Edits to a minibinder against a Leptospira PIN domain-containing protein

The starting design is a helical minibinder of 77 residues, set against a PIN domain-containing protein from Leptospira. Every structure and outcome here is computed, and none comes from an assay.

Target sequence: MKDKVFLDTNLFIYNFDTENKTKHEKSKEIVLTALAGNNYVISYQVIQEFSNVALKKFQIPLKPKDLAIYLKRVMFPLCSVYYTNENILNAIEIRNRYKLSFYDSVLIGSAIEANCKTLLSEDLQDGLQIKGLQITNPFNSTIKKKK

Starting design: FPIIEIMSKKDEEALEEIMKIYAELFKKHGKVDEEVANKVFEEAKERLKGYGFTDEEIKELVDWVKNSGIEEYLKKQ

This is the structural model for those sequences.
């Protein structure tokens, strides 16, 4: 039995960023491993954020049909957490208690809801622990940091 | 095409096979229209037996290849 891992949006963005070879190769490895297993998860928030970035903010925006197939074959199979009333209410509590942005709090709340032990994120504070969830930067070579 | 490399190995293999079928039928028919895509779909179901795809997943991949410019690619061969 393997502990569950939640993937933040940047891991999918770096799959399309071949100019940053190190992060591109690491994120590709992580996502391909996630697709071969059953212990990696994302939420619908991650899908929405990725889709917006891919359509508007990539240097060369994805064509809608290319985004659609990537979602169908890569991201939808990983998604097990959706927006609910309780998801949002939990995010508000996390935001107030831990002084995080609203969207970071939704992300963390989703990882907790999915019973993840680890949240892989570049942008969240590496080593942060919230309610049994360990936040880890997968691109940091000193991955054994705590808190 | 570059998106194929960031999909699963199973999907990559399926897309390669679908592209082969398109190439075979393009050589025979000289075009890639909806009728040809339907024939590709039926053949892909047979060739991809055992991979674990549903018919709908195969159709989505077949349609995506058609709509990503497979005919223009094949004309340049």
């Amino acid at each position: 039995m393997k502990d569950k891992v939640f993937l933040d949006t940047n891991l999918f963005i770096y799959n399309f960023d071949t100019e940053n070879k190190t992060k591109h190769e690491k994120s590709k490895e992580i996502v391909l491993t996630a697709l071969a297993g059953n212990n990696y998860v994302i939420s619908y928030q991650v899908i929405q954020e990725f889709s917006n970035v891919a359509l508007k903010k990539f240097q060369i925006p994805l064509k809608p049909k290319d985004l659609a197939i990537y979602l169908k074959r890569v991201m939808f199979p990983l998604c097990s957490v959706y927006y609910t009333n309780e998801n949002i209410l939990n995010a508000i509590e996390i935001r107030n208690r831990y002084k995080l942005s609203f969207y970071d709090s939704v992300l963390i709340g989703s990882a907790i809801e999915a019973n993840c032990k680890t949240l892989l994120s570049e942008d969240l504070q590496d080593g942060l622990q919230i309610k049994g969830l360990q936040i880890t930067n997968p691109f940091n070579s000193t991955i054994k940091k705590k808190k | 095409f570059p998106i194929i490399e960031i999909m699963s190995k199973k999907d990559e293999e399926a897309l390669e096979e679908i592209m082969k079928i398109y190439a075979e039928l393009f050589k025979k028919h000289g075009k890639v229209d909806e009728e040809v895509a339907n024939k590709v779909f039926e053949e892909a179901k047979e060739r991809l037996k055992g991979y674990g795809f549903t018919d709908e997943e195969i159709k989505e991949l077949v349609d995506w290849v058609k709509n990503s410019g497979i005919e223009e690619y094949l004309k340049k061969q």

From the binder's first helix, Ile3 rests on target Phe16, Asp66 and Tyr70, and Ile6 on target Asn15, Phe16 and Tyr70. Binder Met7, Asp11, Glu57 and Leu61 gather around target Arg73. Along the binder's fourth helix, Glu60 pairs with target Lys72, Trp64 meets target Asp66 and Ile69, and Asn67 lies against target Lys65. Each variant is compared with the parent sequence, meaning the best design so far.

The first variant combines E5K and L61I. Binder Glu5 only grazes target Lys28, while binder Leu61 lies against target Ile69 and Arg73. Given these edits, the variant is expected to fall far short of the parent sequence in binding. No reliable pose emerges. A lysine could repel target Lys28, and isoleucine's branch near the backbone could disturb the packing, but the effects cannot be separated.

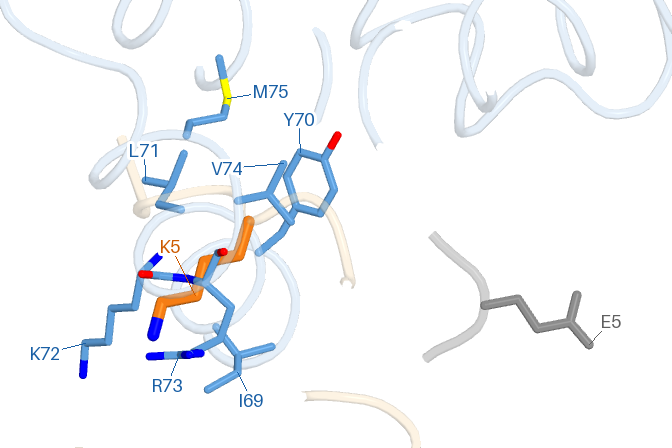
E5K laid onto the parent's pose, with the old side chain gray, the new one orange and target residues Ile69 to Met75 blue. These views use one predicted model apiece and draw its polar contacts as dashes; the text follows the consensus of the predictions, so the two can differ.

I6S puts serine in place of the binder isoleucine that touches target Asn15, Phe16 and Tyr70. On this prediction, the edit would make binding much weaker. The binder cannot be placed with confidence, probably because a small polar side chain is a poor cover for this largely aromatic patch.

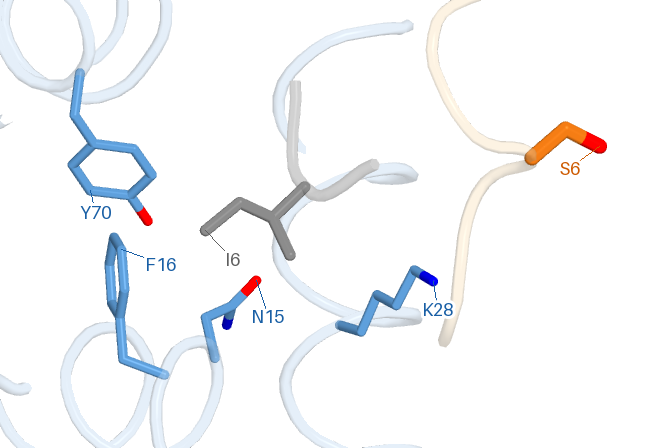
I6S laid onto the parent's pose, beside target Asn15, Phe16, Lys28 and Tyr70.

D11E lengthens binder Asp11, which leans on target Arg73 and forms a salt bridge with it. Introduce this edit and the predicted result is a steep decline in binding. The variant has no dependable pose. Since the charge is unchanged, the extra methylene may carry the carboxylate out of position.

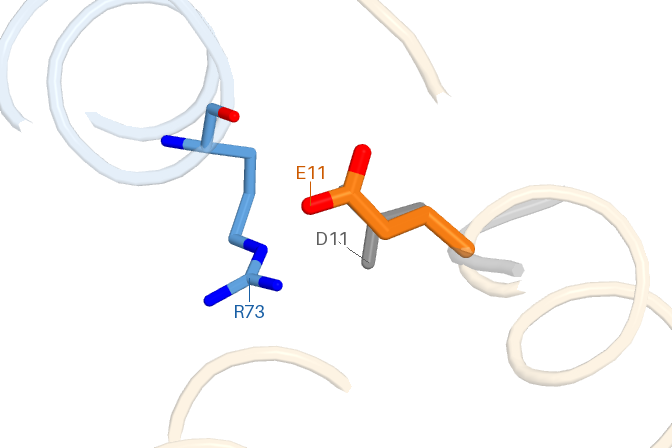
D11E laid onto the parent's pose, beside target Arg73.

I6L exchanges binder Ile6, on target Asn15, Phe16 and Tyr70, for its isomer. In this variant, modelled binding is greatly enhanced. Leu6 keeps those contacts and also reaches target Lys28. Nearby, binder Glu5 gains a salt bridge to that lysine, and binder Met7 now meets target Ile69. Moving the branch one carbon away from the backbone seems to let the first helix sit more snugly. I6L is carried forward.

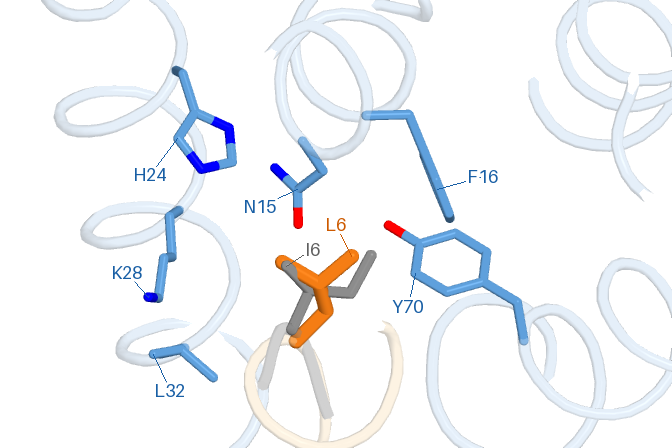
I6L among target Asn15, Phe16, His24, Lys28, Leu32 and Tyr70.

L6F and M7V come together. Binder Leu6 touches target Asn15, Phe16, Lys28 and Tyr70, and Met7, in the adjoining loop, touches target Ile69 and Arg73. With both edits, the variant is expected to bind far less well than the parent sequence. Its placement is uncertain. The ring may crowd its site while the shorter valine loses methionine's reach, though this pair alone cannot show which matters.

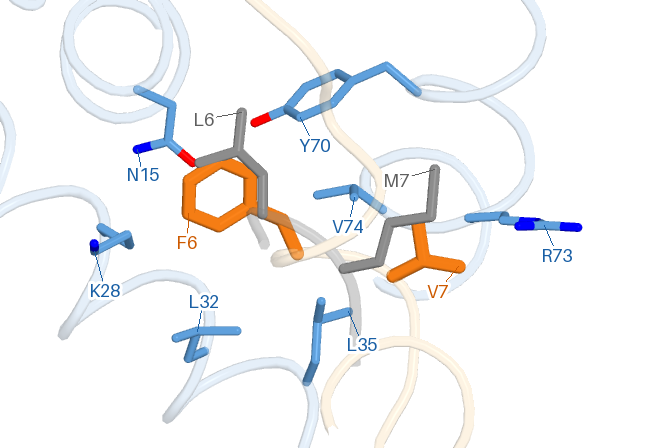
L6F and M7V with target residues including Asn15, Lys28, Tyr70 and Arg73.

L61F changes binder Leu61, which in the current parent sequence rests only on target Arg73. By this prediction, binding would be stronger. Phe61 lies against both Ile69 and Arg73 of the target, and binder Lys10 no longer holds its positive charge close to that arginine. The broader ring probably covers the isoleucine and the arginine's side chain better, and reduced repulsion may help. L61F joins the parent sequence.

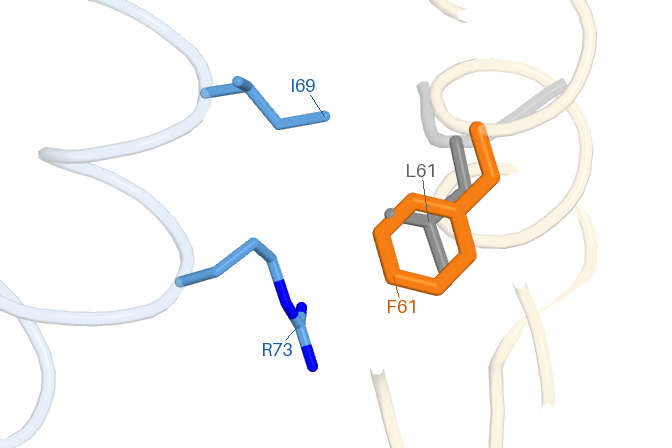
L61F beside target Ile69 and Arg73.

W64H and S68D both fall in the binder's fourth helix. Trp64 now lies on target Lys65 and Ile69 and hydrogen bonds to target Asp66, while binder Ser68 hydrogen bonds to target Lys65. Make these edits and computed binding drops sharply. No trustworthy pose remains. Losing the broad indole surface is a plausible cause, but the new aspartate may also contribute.

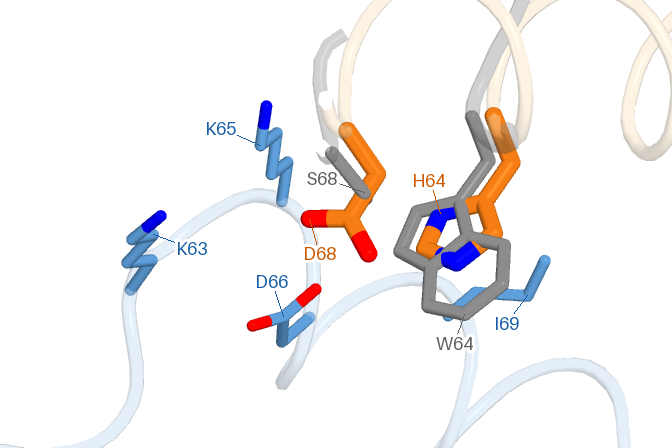
W64H and S68D with target Lys63, Lys65, Asp66 and Ile69.

D11E is now made on the parent sequence carrying Leu6 and Phe61, where binder Asp11 still rests on target Arg73 and pairs with its charge. Predicted binding is greatly diminished, again without a reliable pose. The same result in both backgrounds suggests that the length of this acidic side chain matters.

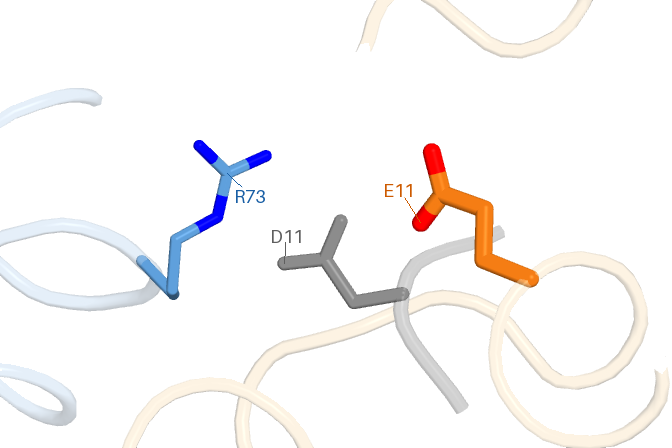
D11E laid onto the current parent's pose, next to target Arg73.

E5D shortens binder Glu5, the salt-bridge partner of target Lys28. Given this edit, the variant is expected to roughly equal the parent sequence in binding. Asp5 keeps the bridge and also presses against the lysine, while binder Ile3 loses target Tyr70 and binder Trp64 loses target Lys65. The gain and losses may offset each other. The parent sequence keeps Glu5.

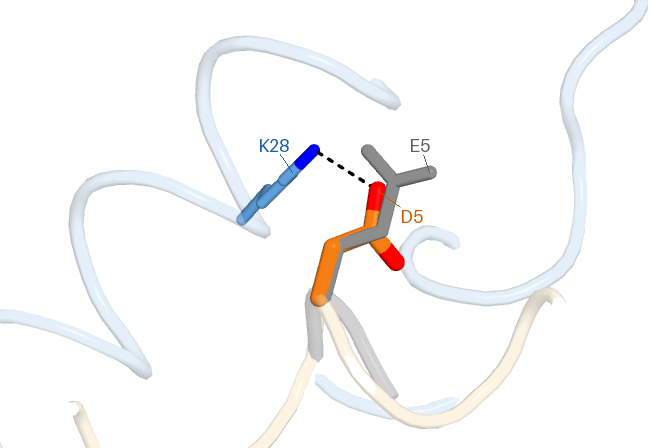
E5D beside target Lys28.

L6V is paired with S68K. Binder Leu6 sits among target Asn15, Phe16, Lys28 and Tyr70, and binder Ser68 hydrogen bonds to target Lys65. On this prediction, the pair would make binding much weaker. The complex is too uncertain to read contacts from. Valine may be too short for the leucine's site, and the new lysine may repel target Lys65, but neither edit is tested alone.

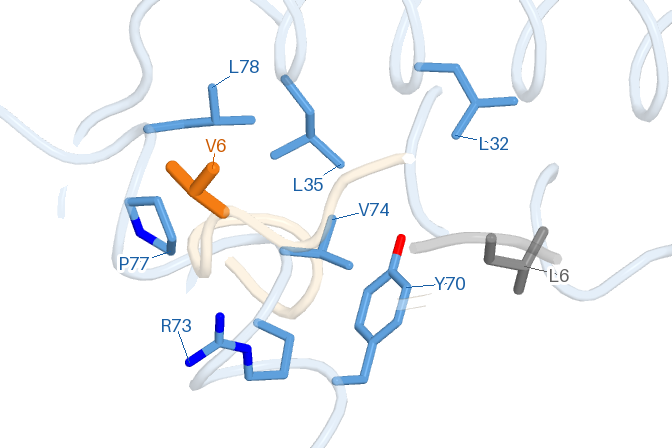
L6V laid onto the parent's pose, with target residues including Leu32, Leu35, Tyr70 and Val74.

L6F by itself puts a ring where binder Leu6 meets target Asn15, Phe16, Lys28 and Tyr70. Introduce it and what follows is a large decline in modelled binding. Phe6 keeps the other neighbours but trades target Lys28 for target His24. The contacts alone hardly explain so large a loss, although a rigid, flat ring may fit less well than leucine. This edit could have been enough to account for the earlier result with M7V.

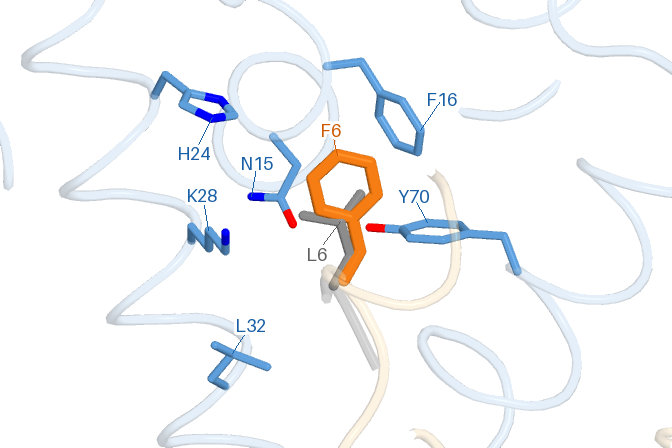
L6F among target Asn15, Phe16, His24, Lys28, Leu32 and Tyr70.

L6W brings a larger ring to the same binder position, again replacing the leucine on target Asn15, Phe16, Lys28 and Tyr70. Here, computed binding is heavily diminished. Trp6 leaves target Asn15 and Lys28 and lies on target Phe16, Ile69, Tyr70, Arg73 and Val74. Binder Glu5 gains a hydrogen bond to target His24, but binder Ile3 comes away from target Phe16, Asp66 and Tyr70. The indole appears to make room for itself by displacing the start of the helix.

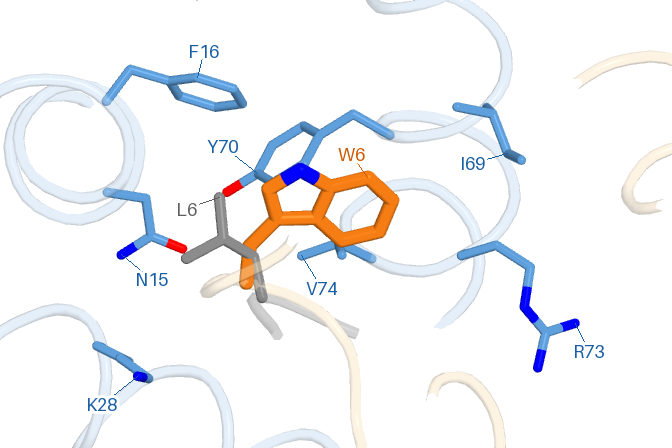
L6W with target Asn15, Phe16, Lys28, Ile69, Tyr70, Arg73 and Val74.

E57L and F61Y alter binder Glu57, which forms a salt bridge with target Arg73, and binder Phe61, which covers target Ile69 and Arg73. With these edits, the variant is expected to trail the parent sequence in binding by a wide margin. Leu57 touches the arginine but cannot pair with its charge, while Tyr61 keeps the ring's contacts and adds a hydrogen bond to the arginine. The lost salt bridge is a likely cost, though the hydroxyl could carry a penalty too.

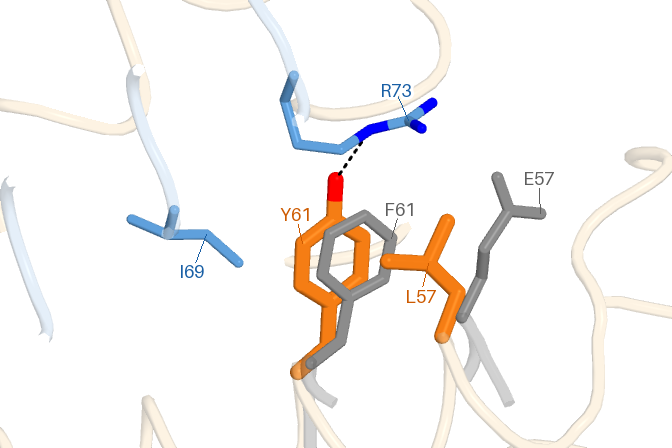
E57L and F61Y beside target Ile69 and Arg73.

E12Q and N67D change binder Glu12, which has no lasting contact with the target, and binder Asn67, which rests on target Lys65. As predicted here, the edits would make binding stronger. Asp67 stays against the lysine and adds a salt bridge, Gln12 just brushes target Leu32, and binder Ile3 loses touch with target Tyr70. The new charge pair is a plausible explanation, but neither edit can be credited separately. Both are carried forward.

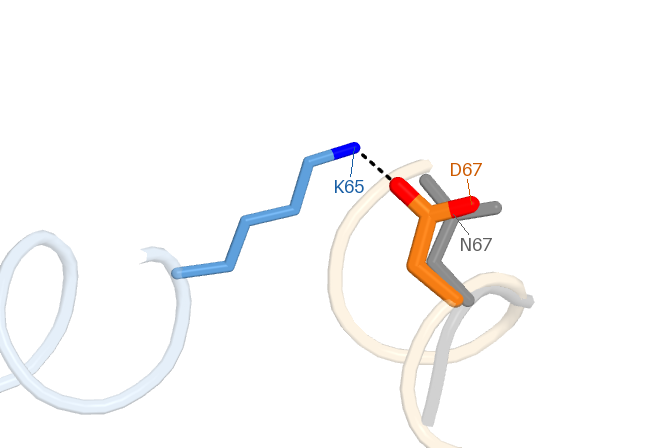
N67D beside target Lys65.

W64N replaces binder Trp64, which spans target Lys65 and Ile69 and hydrogen bonds to target Asp66. Make this edit and the prediction is a large fall in binding. Asn64 retains the hydrogen bond and the contact with target Ile69, but neither it nor binder Asp67 lies snugly against target Lys65. This suggests that the indole's bulk provides support that the hydrogen bond cannot replace.

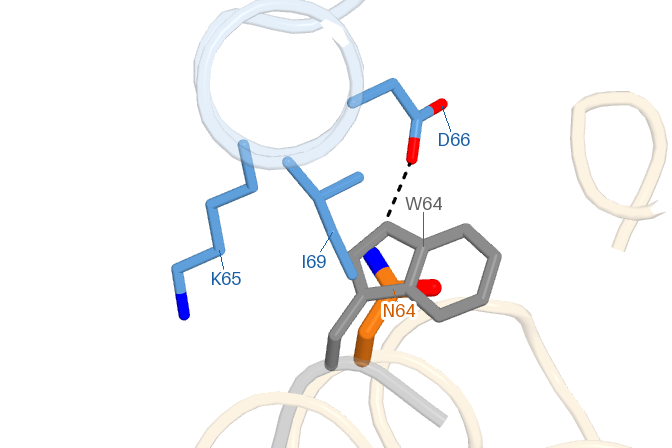
W64N with target Lys65, Asp66 and Ile69.

D11W substitutes tryptophan for binder Asp11, which both touches target Arg73 and pairs with its charge. In this variant, expected binding is much diminished. Trp11 rests on the arginine without a salt bridge, and binder Glu57 and Phe61 lose their bridge and their packing there, respectively. Binder Asp67 also loosens against target Lys65. Binder Glu60 gains a bridge to target Arg73 and binder Ile3 regains target Tyr70, but these apparently cannot make up for the disruption around the arginine.

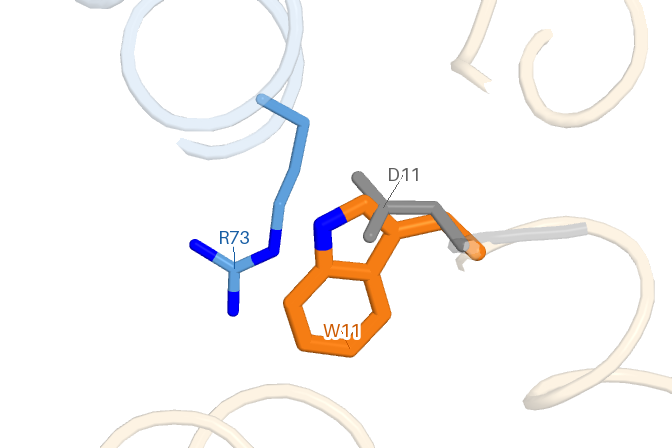
D11W beside target Arg73.

The best design overall carries I6L, E12Q, L61F and N67D. It is predicted to bind far better than the starting design, and its interface is modelled with confidence.

Final design: FPIIELMSKKDQEALEEIMKIYAELFKKHGKVDEEVANKVFEEAKERLKGYGFTDEEIKEFVDWVKDSGIEEYLKKQ

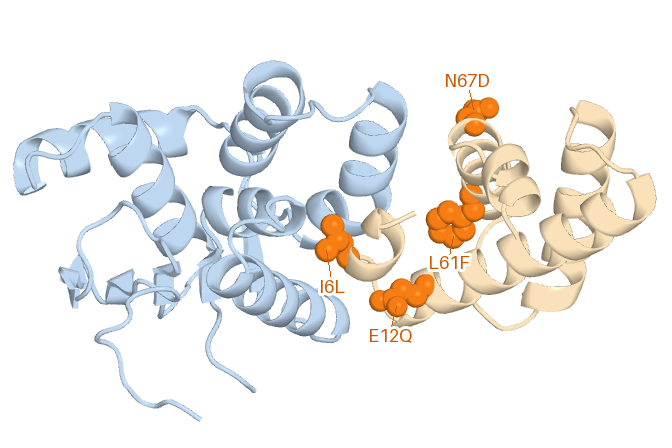
The whole final complex, with the target pale blue, the binder pale orange and the side chains that differ from the start as orange spheres.

Against this target, the predictions favor closely fitted nonpolar side chains bordered by acidic ones. Binder position 6 is best served by leucine, which lies on target Asn15, Phe16, Lys28 and Tyr70, with binder Ile3 and Met7 covering the neighbouring surface. Binder position 61 favors phenylalanine over leucine against target Ile69 and Arg73, and position 64 favors tryptophan across target Lys65, Asp66 and Ile69.

The target's basic residues take acidic partners in the favored design. Target Arg73 pairs with binder Glu57 and Asp11, and at position 11 even glutamate is a poor substitute. Target Lys28 accepts either acid at binder position 5, target Lys72 pairs with binder Glu60, and target Lys65 pairs with binder Asp67, whose predicted benefit is seen only alongside E12Q. The predictions argue against serine or a bulky aromatic ring at binder position 6, a longer or bulkier residue at 11, and a smaller polar one at 64. Less certainly, since these edits come in pairs, they also discourage removing the acid at 57 or placing binder lysines next to the target's own.